Our target is a MogA/MoaB family molybdenum cofactor biosynthesis protein from Euryarchaeota.

Here is its sequence: MSSEEHKKGARKNLKYGIITVSTSRYNNSSSKINVPEQVDDLSGEILWKKVEGGGGKVVFYKIIPDDVGKIKDTLEDALGNNIDVILINGGTGLSKKDLTIETVEKMYEKKIDGFGEIFRYISFKDIGSPAILSRASGGVIGEKVIFAIPGSPKAAGLAMDELILKEAGHIVKHLEEN

And here is the starting minibinder: MSENAKRMMELFRQIQEYNRQYEESDDPEEQRELIRKMMAAYEELFEAMALYAKEKGLGPDLYVSVFFAAQLEAQQ

Everything that follows, structures and binding outcomes alike, is predicted by computer rather than measured.

We begin with I35V, F67I and F68M in the binder: a much worse predicted binder than the start. On helix 2, the shorter V35 no longer reaches the target's F124. On helix 3, I67 trades target D113 for I118, and M68 trades target K110 for I171. The binder's L72 also loses target K110 and H174, so the cost may be spread over several sites.

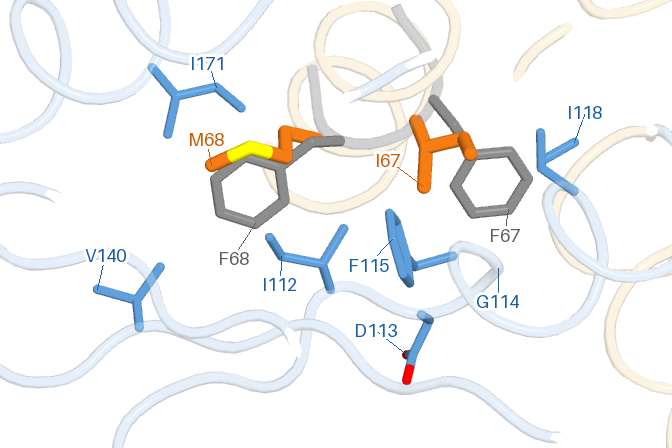
F67I and F68M near target I112, D113, G114, I118 and I171, with old side chains gray, new ones orange and target residues blue. Only one of the repeated predictions is pictured each time, with dashes for its possible hydrogen bonds; the description keeps to bonds found in a majority of the models.

The next candidate carries L62F, F68Y and Q71L. We would expect it to bind much more weakly than the start. In the binder's loop, F62 gives up target H170 and reaches S3 and H6. Y68 finds no stable partner, where phenylalanine lay against target K110 and I112. And leucine cannot make the side-chain hydrogen bonds that Q71 offered the target backbone at K111 and D113.

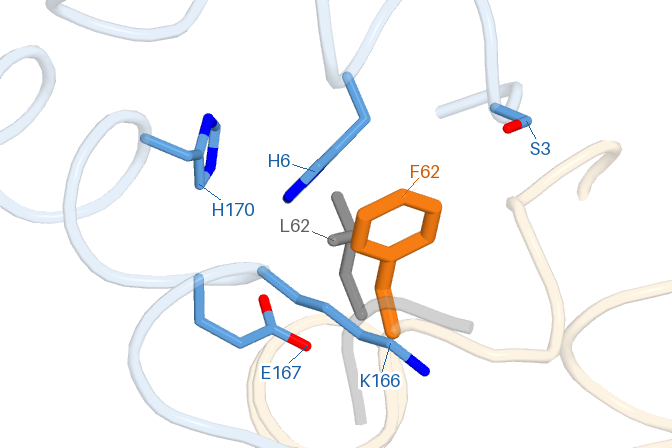
L62F among target S3, H6, K166, E167 and H170.

Now take Y42H with F67M. The predicted effect on binding is strongly negative. Y42, on helix 2, rested against target E117 and Y121 and hydrogen-bonded to the E117 backbone. The smaller histidine keeps only Y121, probably for lack of reach, while M67 merely grazes the surface around target D113 and G114.

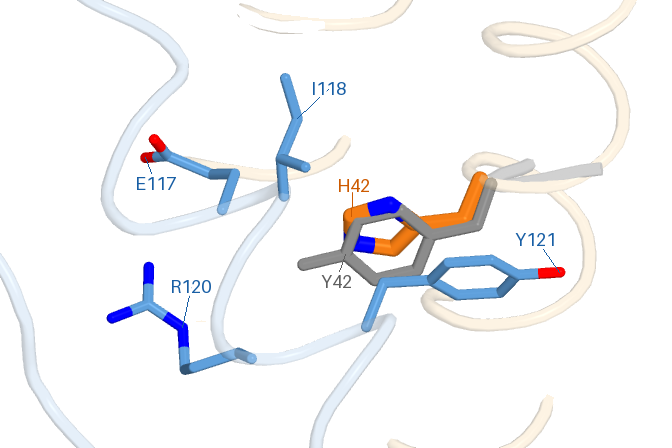
Y42H beside target E117, I118, R120 and Y121.

What about Y22H, M49E and L62V versus the start? The variant is predicted to bind far more weakly. Its placement on the target is too uncertain for us to read new contacts. We can only note that Y22, on helix 1, covered the target's hydrophobic I132 and L133, that M49 lay near target I118, and that more polar replacements may suit such neighbors poorly.

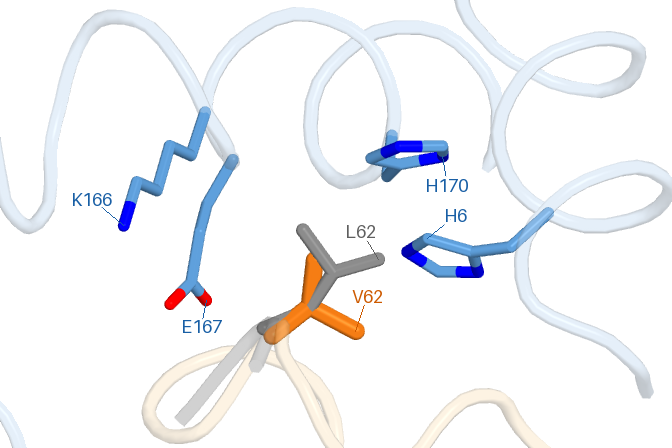
L62V with target H6, K166, E167 and H170.

Next, I35L with Q75E: a better predicted binder. L35 stays hydrophobic but shifts from target F124 to I132. Near the end of helix 3, the hydrogen bond from Q75 to target K110 becomes a salt bridge, which plausibly outweighs having the target's negative D113 nearby. We cannot divide the credit, and both substitutions go forward as the current lead.

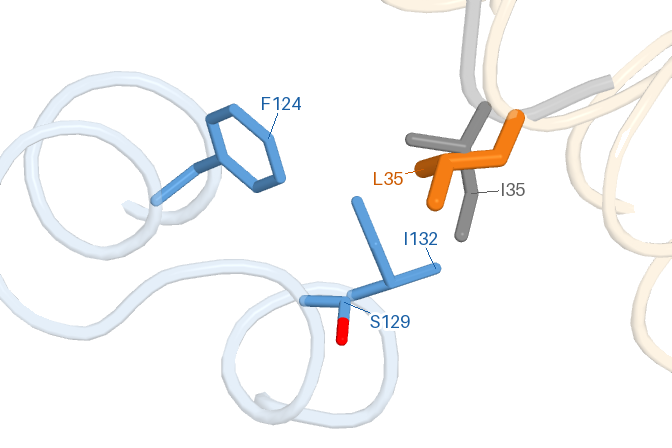
L35 in place of I35, near target F124, S129 and I132.

With E43D and E75F, we would expect much weaker binding than the current lead. D43, on helix 2, gains a hydrogen bond to target Y121, which the glutamate only brushed. But F75 has no lasting contact, and the loss of the salt bridge to target K110 may well outweigh that gain.

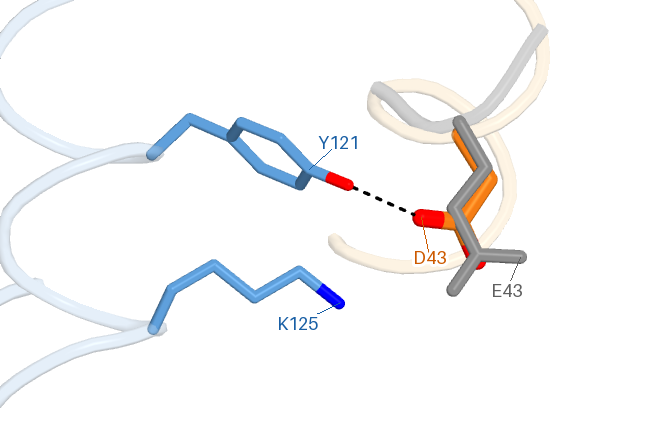
E43D next to target Y121 and K125.

For L35W with E75Q, the predicted effect is negative. The bulky tryptophan lies against target F124 instead of I132, and Q75 now hardly meets target K110. This again suggests that a negative charge is useful at binder position 75, though the tryptophan may share the blame.

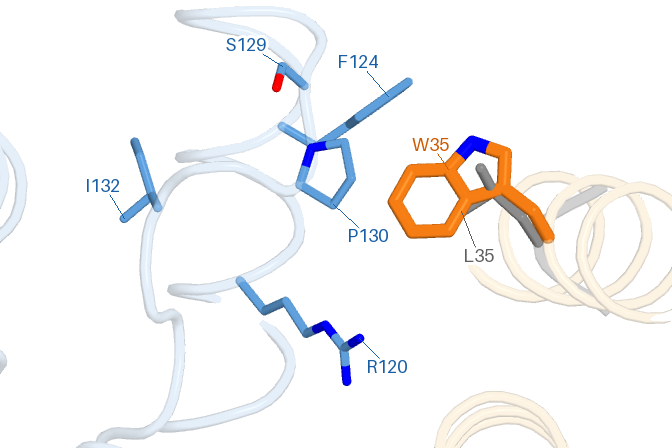
L35W near target R120, F124, S129, P130 and I132.

So, Q16R, Y42F and Y63K versus the current lead: the variant is predicted to bind more weakly. R16, on helix 1, forms a salt bridge with target E117 but comes close to the positive K111. F42 keeps its ring contacts but has no hydroxyl for the target's E117 backbone. K63, on helix 3, still lies along target I118 and I122, with its charge near K166. Either the missing hydrogen bond or the like charges could account for the drop.

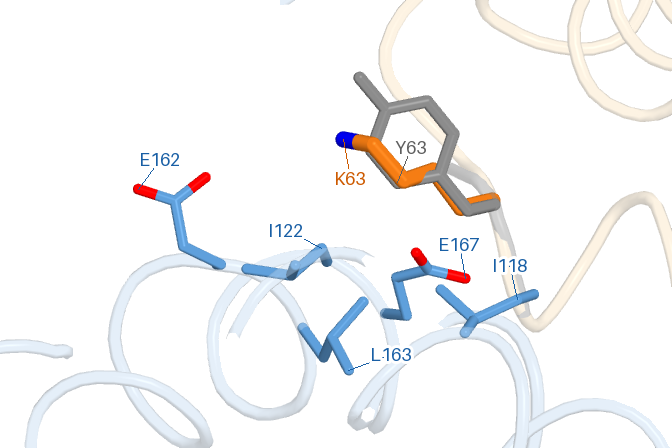
Y63K among target I118, I122, E162, L163 and E167.

Then E23A, Y63K and S65F: essentially no change in predicted binding. Binder position 23 has no steady partner either way, and K63 keeps target I118 but loses I122. F65, on helix 3, gives up serine's side-chain hydrogen bond to target E167, keeps the backbone one, and spreads over H170, I171 and H174. Gains and losses may cancel, and the current lead stays.

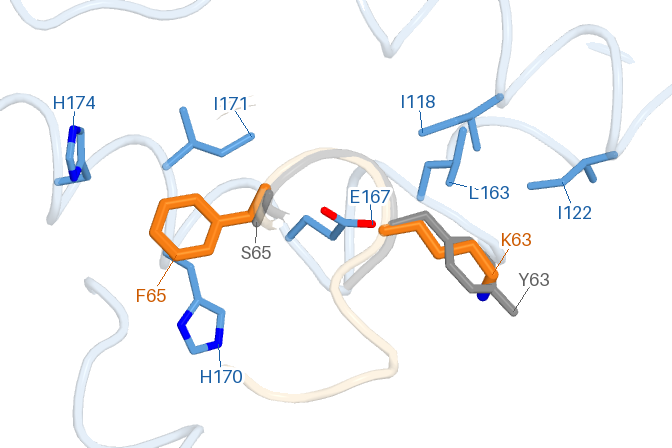
S65F and Y63K with target I118, I122, E167, H170, I171 and H174.

Given F46L and F67L, we would expect far weaker binding than the current lead. F46, on helix 2, spanned target I118 and Y121, whereas leucine reaches only Y121. L67 keeps target G114 and swaps D113 for I118. Although the binder's M49 also meets target I118, these smaller side chains apparently do not replace the pair of rings.

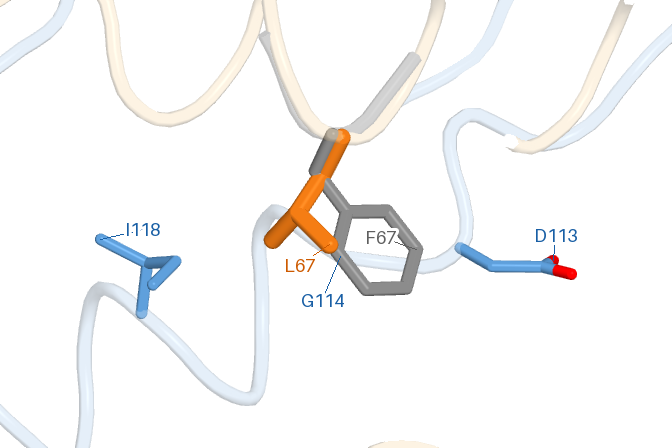
F67L beside target D113, G114 and I118.

Now combine F12L, S65F and A69M. The predicted effect on binding is positive. L12, on helix 1, keeps phenylalanine's contacts with target D113, G114 and E117. F65 covers target H170 and I171, and M69 reaches H174, where alanine had no steady partner. The binder's Q16 also gains a hydrogen bond to target E117. Burying more of the target's helical surface is a plausible explanation, though no single substitution is isolated. All three join L35 and E75 in the current lead.

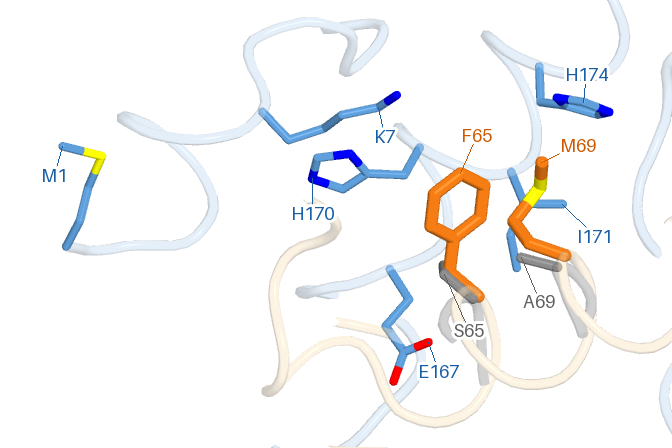
S65F and A69M near target E167, H170, I171 and H174.

How do Y22F, D61N and Q71F compare with this lead? The variant is predicted to bind much more weakly. F22 holds target I132 but loses L133, and loop position 61 only skims target E167 with either side chain. F71 still touches target D113 but cannot hydrogen-bond to the backbone there, which suggests that simple contact is a poor substitute for glutamine's amide.

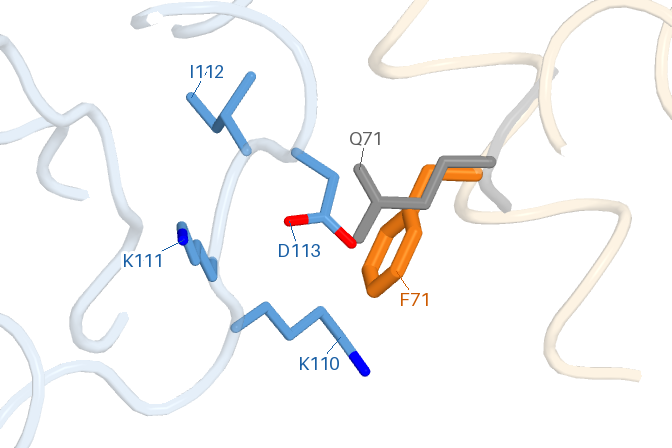
Q71F beside target K110, K111, I112 and D113.

G59D with Y63K: about the same predicted binding, so we keep the current lead. D59, in the loop, makes only a glancing contact with target H6. K63 loses target I122 but retains I118 and the backbone hydrogen bond to E167. That bond does not require a particular side chain, which may explain the tolerance.

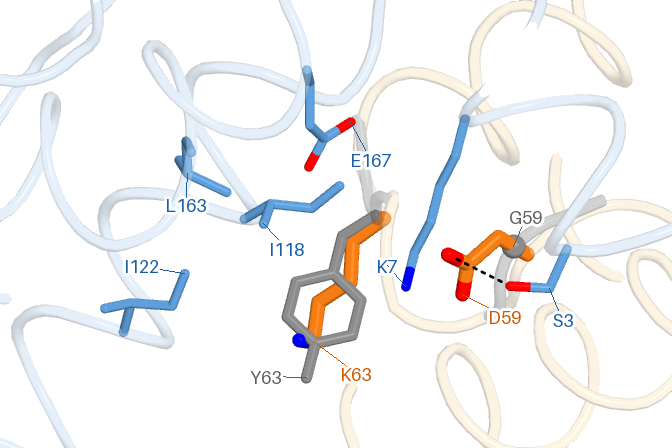
Y63K and G59D with target S3, K7, I118, I122 and E167.

For F65W, F67Y and L72E, all on helix 3, we would expect weaker binding than the current lead. W65 adds target H174 to its contacts, while Y67 loses G114. E72 replaces leucine's nonpolar contacts with a salt bridge to target K110 and a hydrogen bond to H174. The contacts alone do not clearly explain the decline, although partly burying a charge may cost more than its new bonds repay.

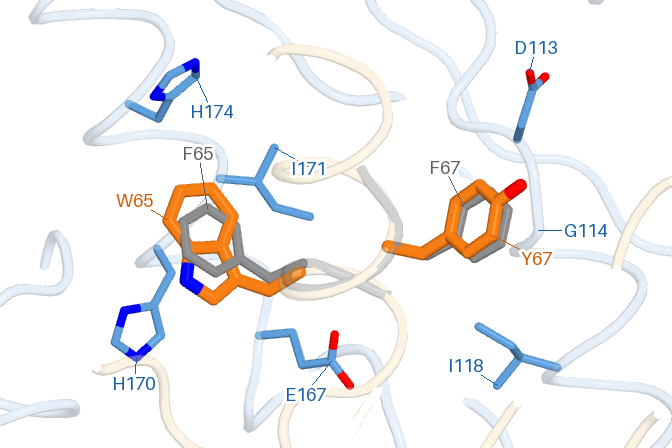
F65W and F67Y with target D113, G114, I118, E167, H170, I171 and H174.

The predicted effect of M49G with Y63K is negative. Glycine removes the light contact M49 made with target I118, and K63 again loses I122. Since Y63K was tolerated alongside G59D in this same lead, suspicion falls on the glycine. It tends to destabilize helices, so it may unsettle the binder's helix 2.

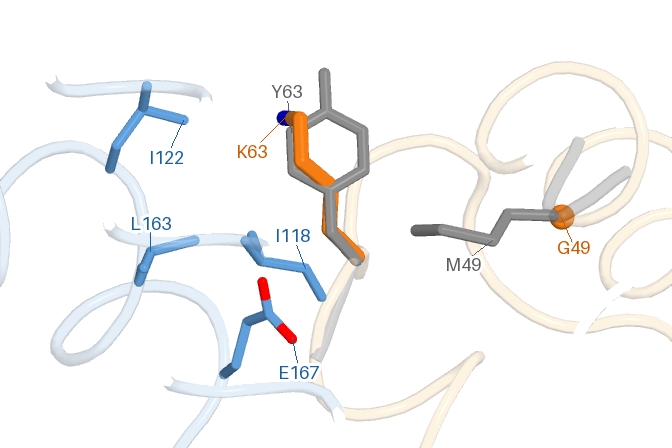
Y63K and M49G near target I118, I122, L163 and E167.

So, M39I and Q71R versus the current lead: the variant is predicted to bind far more weakly. I39, on helix 2, keeps methionine's contacts with target Y121 and F124. R71 gains a salt bridge to target D113 but loses the hydrogen bonds to the K111 and D113 backbone, and the binder's F68 moves off target K110. Even a complementary charge seems not to replace what glutamine does here.

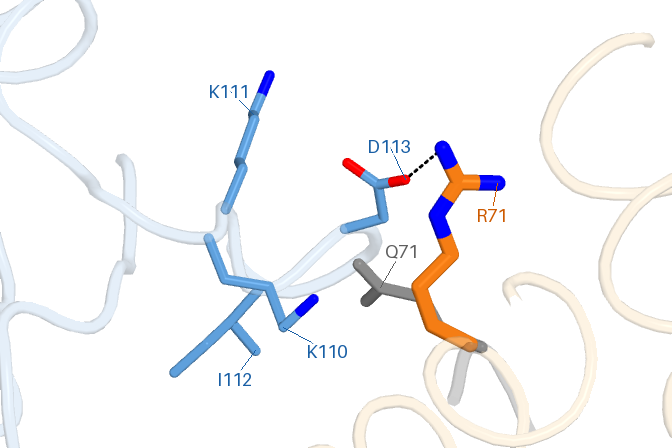
Q71R beside target K110, K111, I112 and D113.

Take Q16R, G59D and F67V: no appreciable change in predicted binding, and the current lead stands. R16 turns a hydrogen bond with target E117 into a salt bridge, and D59 has no stable partner. V67 only grazes target D113, G114 and I118. The salt bridge may compensate, but a ring at binder position 67 is evidently not indispensable.

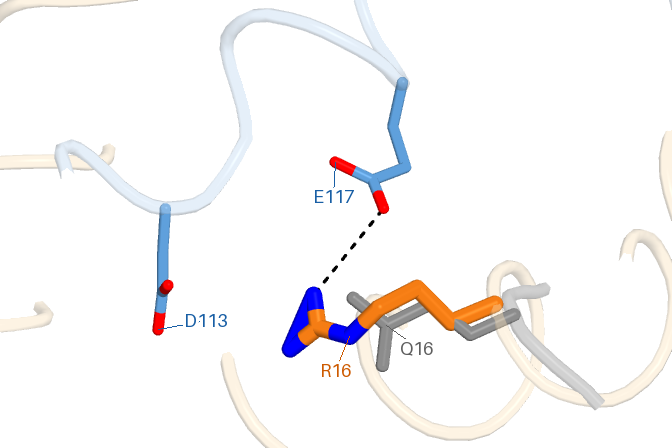
Q16R near target D113 and E117.

The best design overall therefore carries F12L, I35L, S65F, A69M and Q75E. It has a confidently modelled interface and is predicted to bind far better than the start.

Here is its sequence: MSENAKRMMELLRQIQEYNRQYEESDDPEEQRELLRKMMAAYEELFEAMALYAKEKGLGPDLYVFVFFMAQLEAEQ

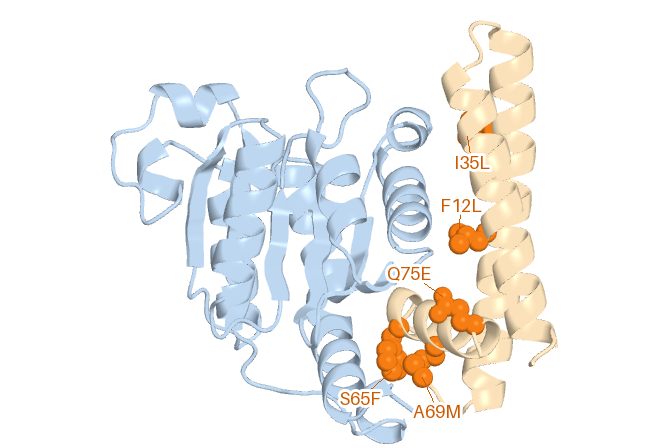
The final complex, with the target pale blue, the binder pale orange and the side chains that differ from the start as orange spheres.

What does this target want? Since the substitutions came in groups, these preferences are inferences. The predictions favor broad hydrophobic coverage of its helices. The binder's Y22 and L35 cover the patch around target F124, I132 and L133, while M39, Y42 and F46 cover the one around I118 and Y121. Binder L62, F65 and M69 lie along the target's stretch from K166 to H174, and L12, F67, F68 and L72 cover the strand and loop from K110 to G114.

They also favor well-placed polar groups: tyrosine at binder position 42 for the target's E117 backbone, glutamine at 71 for its K111 and D113 backbone, and glutamate at 75 for K110. The binder backbone at positions 63 to 65 hydrogen-bonds to target E167, with some side-chain freedom at 63.

What should we avoid? Every candidate that replaces the binder's Y22, Y42, F46, L62, F68 or Q71 is predicted to bind worse, as are those that drop the charge of E75 or put glycine or glutamate at 49. Replacing F67 is usually unfavorable too. Above all, the predictions argue against giving up hydrogen bonds to the target's backbone for extra bulk or a new salt bridge.